# Side-chain swaps in an antibody Fv against a HypC-family chaperone

The target is a HypC/HybG/HupF family hydrogenase formation chaperone from Vogesella: MCMGTPMQVVSPGWFSARCRDRDGSLVDIDTRLLGEVAAGQWLLVFTGAARELLDDTRAAHILAAITALEAALAGHYQPEQHFADLHHREPQLPPHLQALLTPTPPSS

The starting Fv is: VH: QITLKESGPTLVKPTQTLTLTCTFSGFIMNTARISISWIRQPPGKALEWLAVITGNDSKANNPSLKSRLTVTKDTSKNQVVLTMTNMDPVDTATYYCARMDEPIGFDYWGQGTLVTVSS VL: DIQMTQSPSSLSTSVGDRVTITCRASQGVDKYLAWYQQKPGKAPKLLIYEADTLQSGVASRFSGSGSGTDFTFTISSLQPEDVATYFCQQSYKPHATFGQGTKLEIK

Folding the sequences together gives this model.
Amino acid sequence: MCMGTPMQVVSPGWFSARCRDRDGSLVDIDTRLLGEVAAGQWLLVFTGAARELLDDTRAAHILAAITALEAALAGHYQPEQHFADLHHREPQLPPHLQALLTPTPPSS
Amino acid sequence: QITLKESGPTLVKPTQTLTLTCTFSGFIMNTARISISWIRQPPGKALEWLAVITGNDSKANNPSLKSRLTVTKDTSKNQVVLTMTNMDPVDTATYYCARMDEPIGFDYWGQGTLVTVSS
Amino acid sequence: DIQMTQSPSSLSTSVGDRVTITCRASQGVDKYLAWYQQKPGKAPKLLIYEADTLQSGVASRFSGSGSGTDFTFTISSLQPEDVATYFCQQSYKPHATFGQGTKLEIK
């Protein structure tokens, strides 16, 4: 499944912006579709290009969703317990991401 | 080593179209962060930015000249081409191409070529 | 269109003196301001980018400061080889604009 990643602008450029990825690394993002961006803005990034500006709430919700999916996938394929066919463990957000979930998102 | 060099006619008559070529080496134009601009300097006057093109083909022209300017590139030849229509004697200047690696300023320049517009 | 205004337009001073040139933008340009040196018959040379970052290979006597609309360029101790025209350039938007220049001479 292809999912956009929220990244925060660190420094804008003419046609690109240097952004911080989820892992803290700095990446250069093509911003042609959005035009002008500013430091501190959240961008929804897909394959090196920004597709949408995000407010803080939406960025937090998308980051939480990505983290929950990653946790579910890791819990499903435990190497030492592969033979037991473990299905689900409750996903857990890394501590630094939990602060972004305020308020609790609506259930679908 | 990064180099840029301007080539084209040095004398143009009024109303004619100027075509200048910037040939570069030592880098690849493949991202939005790497760009080549055209910049001119009339004798004894300030620099005036004309146009920019990036590695992923984003472009901008100086608004005061926008309808007169076209910038294109041929990455297979490491060339950027400026076309400027309806030349006038006030357009007499040294024309430079220059590279920018954002957010750095114009870090590499060609030597420039003087273009004189007269009858 | 962002206008860049430099002060002074020319300056004559002695070797070893401190030189200060200012640049004012008509709109905020954050820190996206570069300084160039141009000697007669030569292409400009980038000295400083992002207002205060020294380009590789540039002597440490050159420095810059400022953000927003007001910027300063300094030569801490003028050397004979520093005789040139100096100008600022905003790189905030693709319509880059240049200051009119400051001609620096030695008395």

The site on the target comprises strand residues Ser11, Pro12, Ser16, Ala17, Arg18, Asp28 and Asp30, loop residues Gly13, Trp14, Phe15, Gly35 and Glu36, and helical Arg32. Binder residues always carry a VH or VL label, and numbering runs sequentially along each chain. Every structure and every verdict on binding here is computed, not measured.

Each variant is compared with the working design, meaning the best so far. Initially that is the starting Fv, which the calculation cannot place reliably on the target.

## 1. VH N56I

This swap replaces an amide in CDR-H2 with a branched hydrocarbon, and VH Asn56 has no assignable contacts to start from. The calculation is indifferent. The placement stays uncertain, and the asparagine is kept.

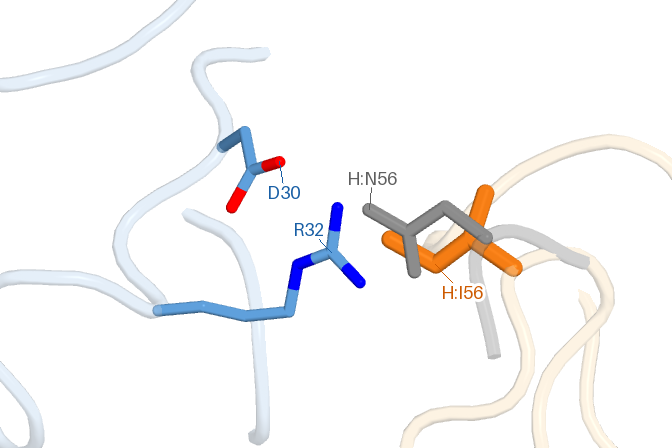
VH N56I near target Asp30 and Arg32, with the old side chain gray, the new one orange and target residues blue. Each close-up shows one of several predicted models, with close polar atoms joined by dashes; only those that persist from model to model count as bonds in the text.

## 2. VH S58D

VH Ser58, also in CDR-H2 and without known partners, becomes a negatively charged aspartate. The variant ranks about level with the working design. No dependable pose emerges, so the serine stays.

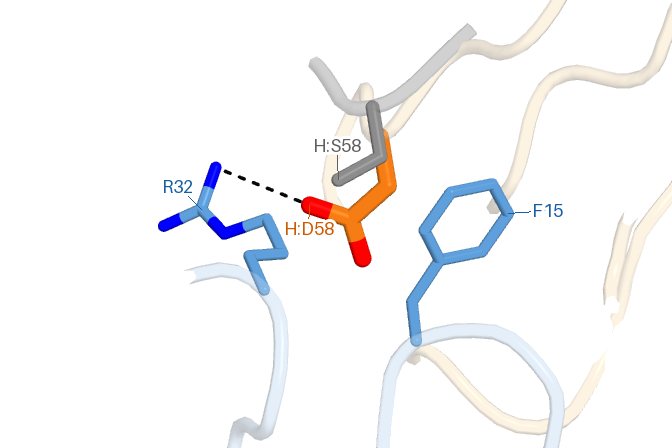
VH S58D with target Phe15 and Arg32.

## 3. VH K59L

Leucine removes the charge of VH Lys59 in CDR-H2, whose contacts are likewise undefined. The swap is neither favored nor disfavored. The complex remains unresolved, and the working design is unchanged.

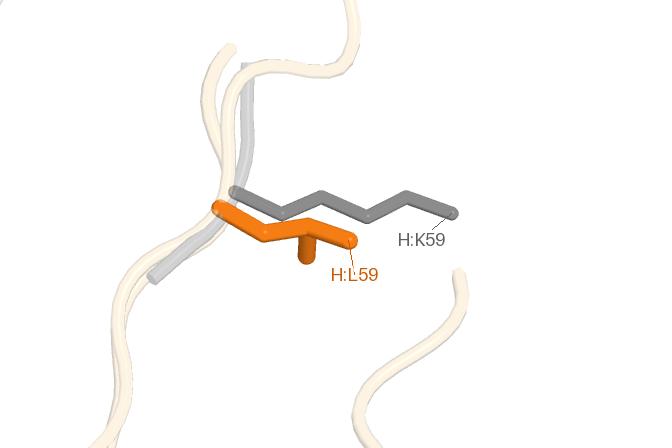
VH K59L, with no target residue near enough to draw.

## 4. VL K93F

In CDR-L3, an aromatic ring replaces VL Lys93, for which no partner can be named at this stage. The calculation disfavors this swap, and it is dropped. With neither structure trustworthy, contacts cannot say why.

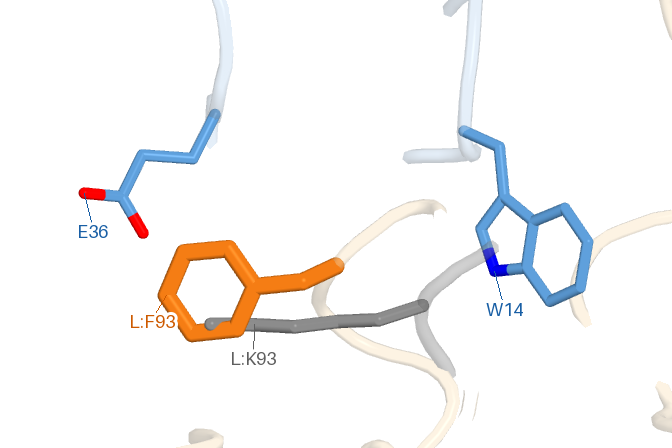
VL K93F with target Trp14 and Glu36.

## 5. VH A60G

VH Ala60 in CDR-H2, again without established contacts, loses its methyl group. The result is disfavored, and the alanine stays. Glycine may loosen the backbone, though there is no reliable pose to check that against.

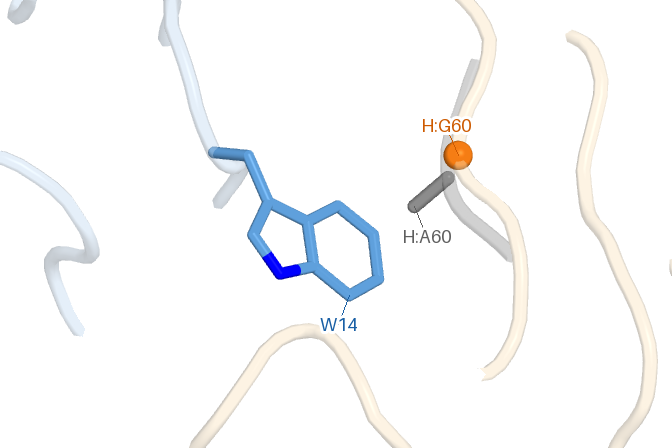
VH A60G near target Trp14, with the old binder laid onto the new pose.

## 6. VL P94K

Lysine replaces VL Pro94 in CDR-L3, whose relation to the target is undetermined. This swap is favored by the calculation and enters the working design. The Fv now has a credible pose, with VL Lys94 against target Trp14 and Phe15. Lysine's methylene chain may suit those rings, or removing proline may free the loop to fit around them.

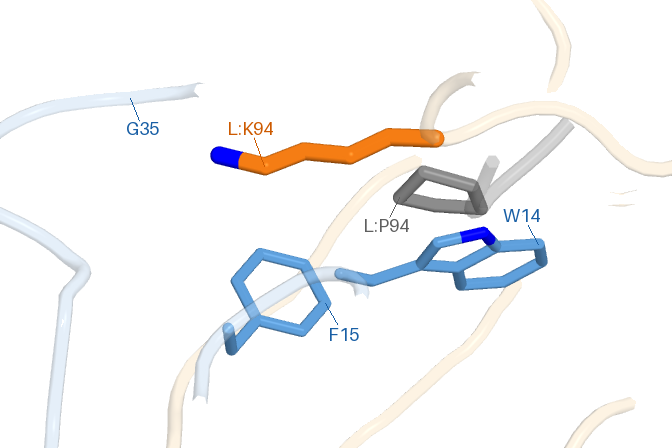
VL P94K with target Trp14, Phe15 and Gly35.

## 7. VH M100F

VH Met100 in CDR-H3 rests against target Trp14 and is swapped for phenylalanine. The calculation disfavors the change, so methionine is retained. The pose becomes uncertain again, perhaps because a rigid ring cannot mold itself to the tryptophan as a flexible chain can.

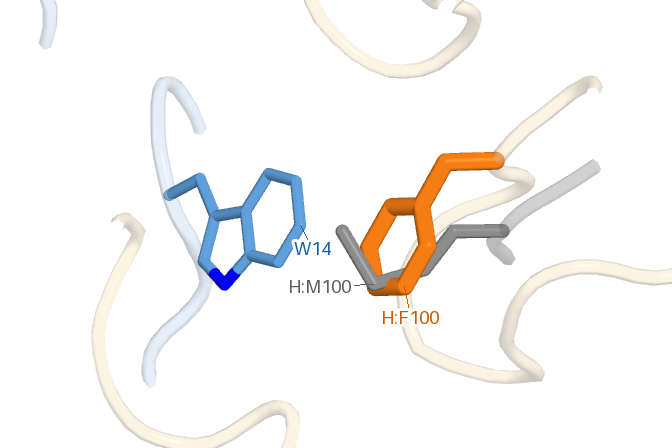
VH M100F beside target Trp14.

## 8. VH K59S

VH Lys59, which now just grazes target Phe15, is shortened to serine. The ranking hardly moves, and the swap is not kept. Serine grazes the same ring. Elsewhere, VH Ala32 meets target Asp30, VH Asn56 meets target Arg32, and VH Glu102 hydrogen-bonds to the target Ser16 backbone, so added contacts need not mean better predicted binding.

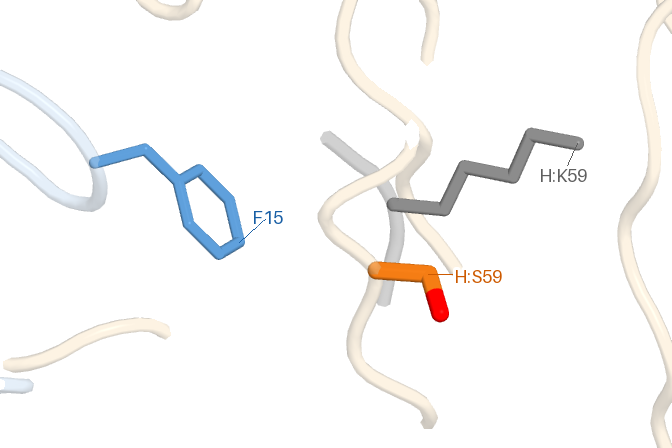
VH K59S beside target Phe15.

## 9. VH A32E

VH Ala32 in CDR-H1 sits against target Phe15 and Ser16, and glutamate adds both length and charge there. The variant is strongly disfavored and is set aside. It has no reliable placement, plausibly because a carboxylate is hard to fit and hydrate in a space suited to a methyl group.

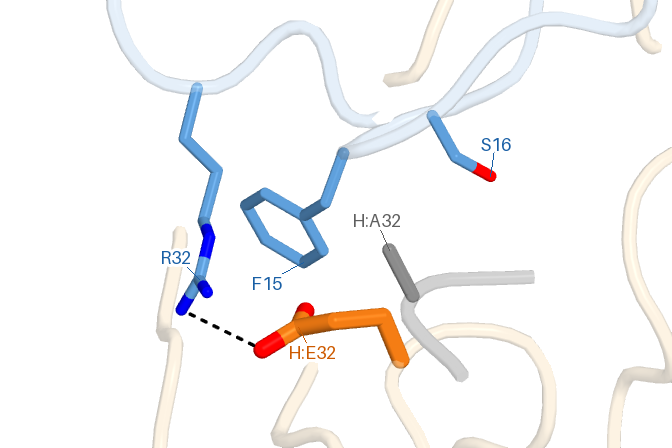
VH A32E with target Phe15, Ser16 and Arg32.

## 10. VH P103F

Phenylalanine replaces VH Pro103, a CDR-H3 residue that only brushes target Ser11 and Pro12. The calculation favors it, making this the working design. The ring lies across target Ser11, Ser16, Ala17 and Arg18, probably covering strand surface that proline cannot reach. VH Glu102 also gains contact with target Phe15 and a hydrogen bond to the Ser16 backbone, while VL Lys93 forms a salt bridge with target Glu36.

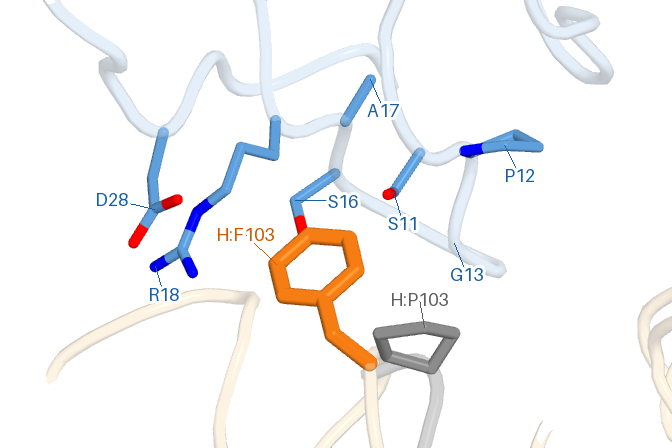
VH P103F with target residues including Ser11, Pro12, Ser16, Ala17 and Arg18.

## 11. VH F103K

VH Phe103, spanning target Ser11 and Ser16 through Arg18, is now changed to lysine. This is heavily disfavored, and phenylalanine stays. The calculation no longer settles on a pose. Losing the broad ring while bringing a positive charge near target Arg18 is a likely cause.

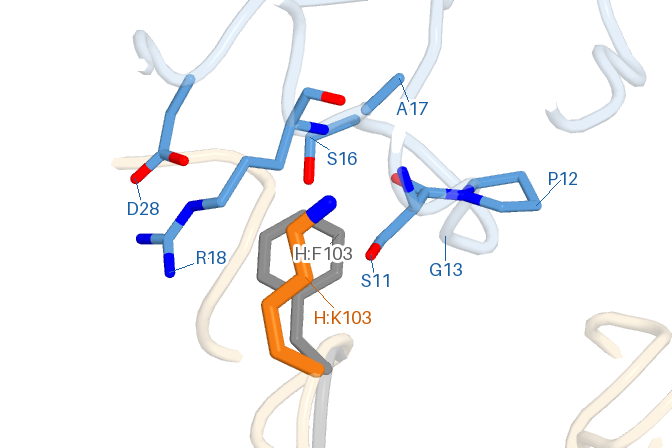
VH F103K laid onto the earlier design's pose, with target residues including Ser11, Ser16, Ala17 and Arg18.

## 12. VL A96W

VL Ala96 in CDR-L3 touches target Trp14 and is enlarged to tryptophan. The calculation disfavors this by a wide margin, so alanine remains. The new ring still reaches Trp14, and VH Ala32 gains target Asp30. However, VH Met100 and VL Ser91 both lose Trp14, including the backbone hydrogen bond from VL Ser91. The extra bulk seems to disrupt the pocket around the target's tryptophan.

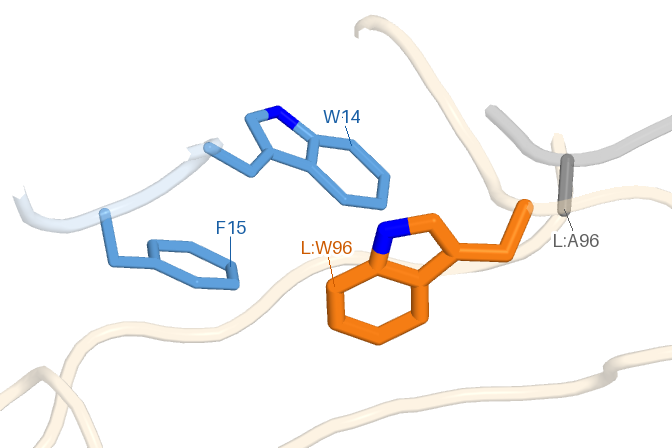
VL A96W with target Trp14 and Phe15.

## 13. VL E50L

VL Glu50 in CDR-L2, in glancing contact with target Ser11, becomes leucine. The calculation shows no real preference, and glutamate is kept. Leucine finds no steady partner, although VH Ala32 reaches target Asp30 and VL Tyr32 hydrogen-bonds to the target Pro12 backbone. The swapped position looks peripheral.

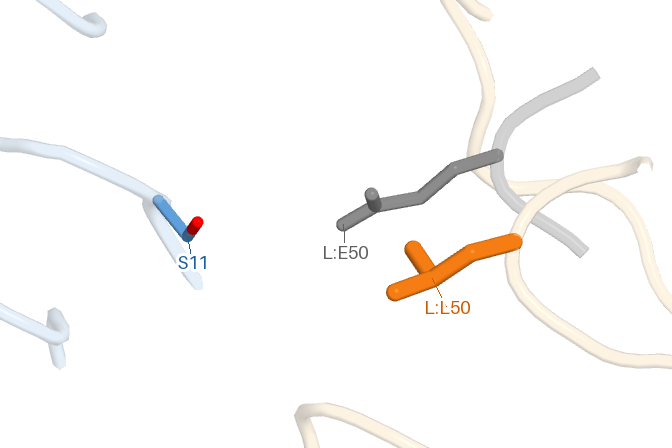
VL E50L beside target Ser11.

## 14. VH K59M

Methionine offers an uncharged chain of similar length in place of VH Lys59, at the fringe of target Phe15. The outcome is essentially a tie, leaving lysine in place. Methionine makes the same marginal contact, which suggests that little depends on this side chain.

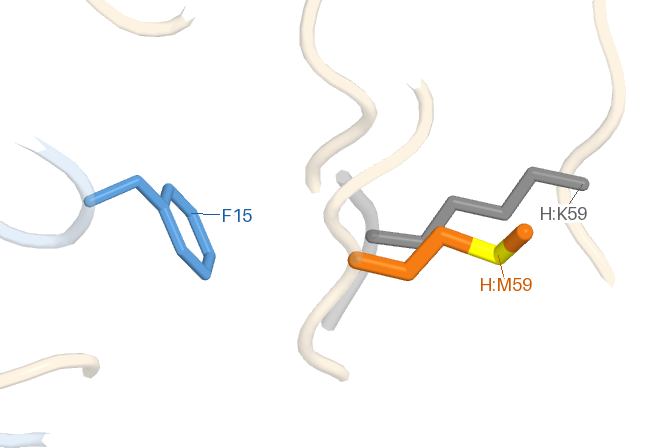
VH K59M beside target Phe15.

## 15. VH T54N

VH Thr54 in CDR-H2 leans on target Phe15 and is exchanged for asparagine. Favored by the calculation, the swap is carried forward. VH Asn54 keeps that contact, VH Ala32 trades target Phe15 for Asp30, and the salt bridge from VL Lys93 to target Glu36 is lost. These shifts do not clearly explain the gain, though removing threonine's branch near the backbone might ease the loop's shape.

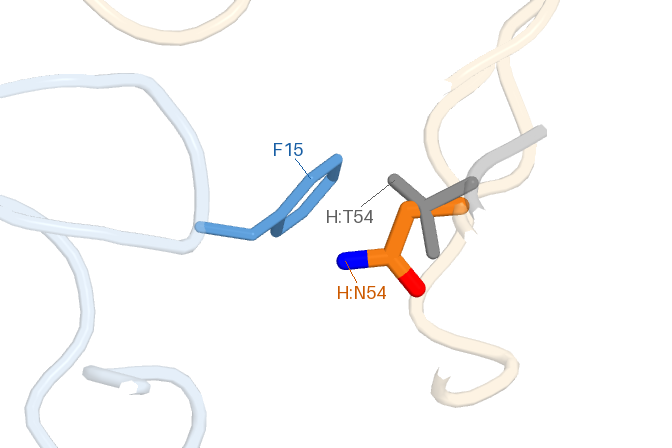
VH T54N beside target Phe15.

## 16. VH S58F

VH Ser58, now in contact with target Phe15, becomes a phenylalanine itself. The calculation strongly disfavors the variant, and serine is retained. The ring touches target Phe15 and Arg32, while VH Ala32 regains Phe15 and VH Arg33 meets target Asp28. The contacts alone do not account for the drop, but crowding around Phe15 is one possibility.

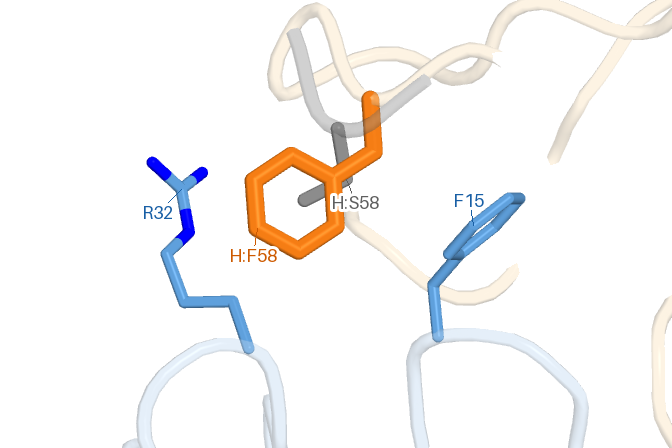
VH S58F with target Phe15 and Arg32.

## 17. VH N56D

Aspartate replaces VH Asn56, which now has a hydrogen bond to target Asp30 and a backbone hydrogen bond to target Arg32. The swap is disfavored and left behind. Aspartate lies against Arg32 and forms a salt bridge with it, but both earlier bonds disappear. VH Ala32 gains target Phe15 and Arg32, and VH Ser35 gains Phe15, while VH Phe103 loses target Ser11 and Ser16. Replacing a hydrogen-bond donor with a negative charge probably repels Asp30 and shifts the Fv.

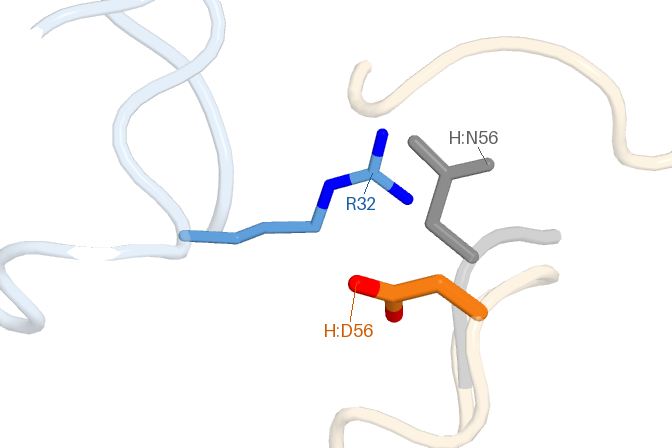
VH N56D near target Arg32, with the old binder laid onto the new pose.

## 18. VL K94W

VL Lys94, lying along target Trp14 and Phe15, is swapped for tryptophan. This is sharply disfavored by the calculation, so lysine stays. Tryptophan keeps Trp14 but gives up Phe15, and VH Phe103 loses target Ser16, although VL Lys93 recovers its salt bridge with target Glu36. Since lysine outranks both proline and tryptophan, a slender, flexible chain appears to fit best.

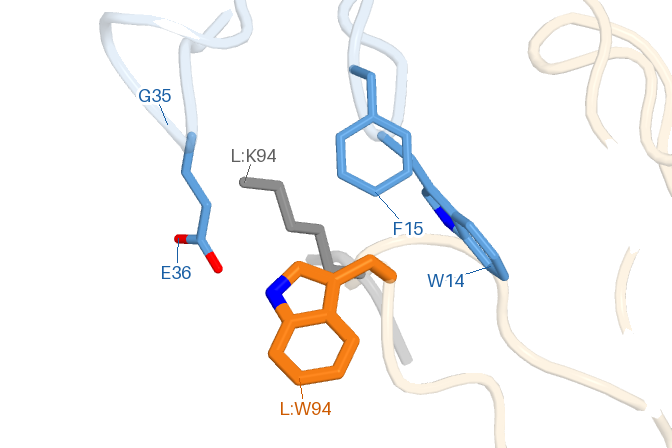
VL K94W with target Trp14, Phe15, Gly35 and Glu36.

## What the predictions favor against this target

The best design overall is variant 15, combining VL P94K, VH P103F and VH T54N: VH: QITLKESGPTLVKPTQTLTLTCTFSGFIMNTARISISWIRQPPGKALEWLAVINGNDSKANNPSLKSRLTVTKDTSKNQVVLTMTNMDPVDTATYYCARMDEFIGFDYWGQGTLVTVSS VL: DIQMTQSPSSLSTSVGDRVTITCRASQGVDKYLAWYQQKPGKAPKLLIYEADTLQSGVASRFSGSGSGTDFTFTISSLQPEDVATYFCQQSYKKHATFGQGTKLEIK

It ranks far above the start, and its interface is predicted with moderate confidence.

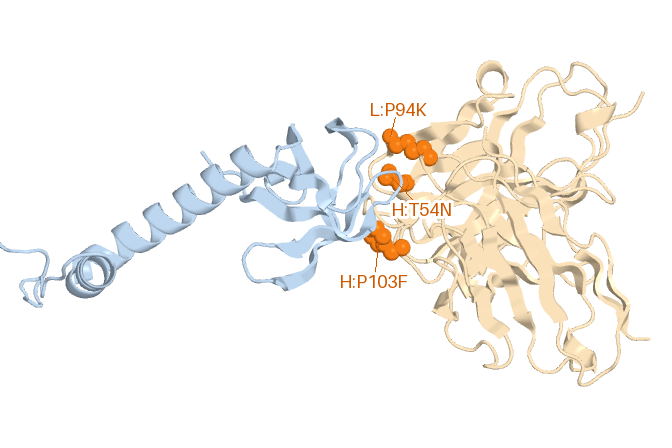
The whole final complex, with the target pale blue, the binder pale orange and side chains that differ from the start as orange spheres.

The modelled interface centers on target Trp14 and Phe15. Trp14 is surrounded by VH Trp49, VH Val52, VH Met100, VL Ser91, VL Lys94 and VL Ala96, while Phe15 meets VH Val52, VH Asn54, VH Ser58 and VL Lys94. VH Glu102 hydrogen-bonds to the target backbone from Trp14 to Ser16, and VH Arg33 pairs with target Asp28 despite the nearby positive Arg18, though no swap tests either binder residue.

The predictions favor flexible chains at VL 94 and VH 100, small residues at VL 96, VH 32 and VH 58, and an aromatic ring over the strand surface at VH 103. They also prefer asparagine at VH 54 and at VH 56, where it can donate a hydrogen bond to target Asp30. VH 59 and VL 50 tolerate the swaps tried. What they disfavor is new aromatic bulk around target Trp14 and Phe15, an acid at VH 32 or VH 56, and lysine at VH 103 beside target Arg18.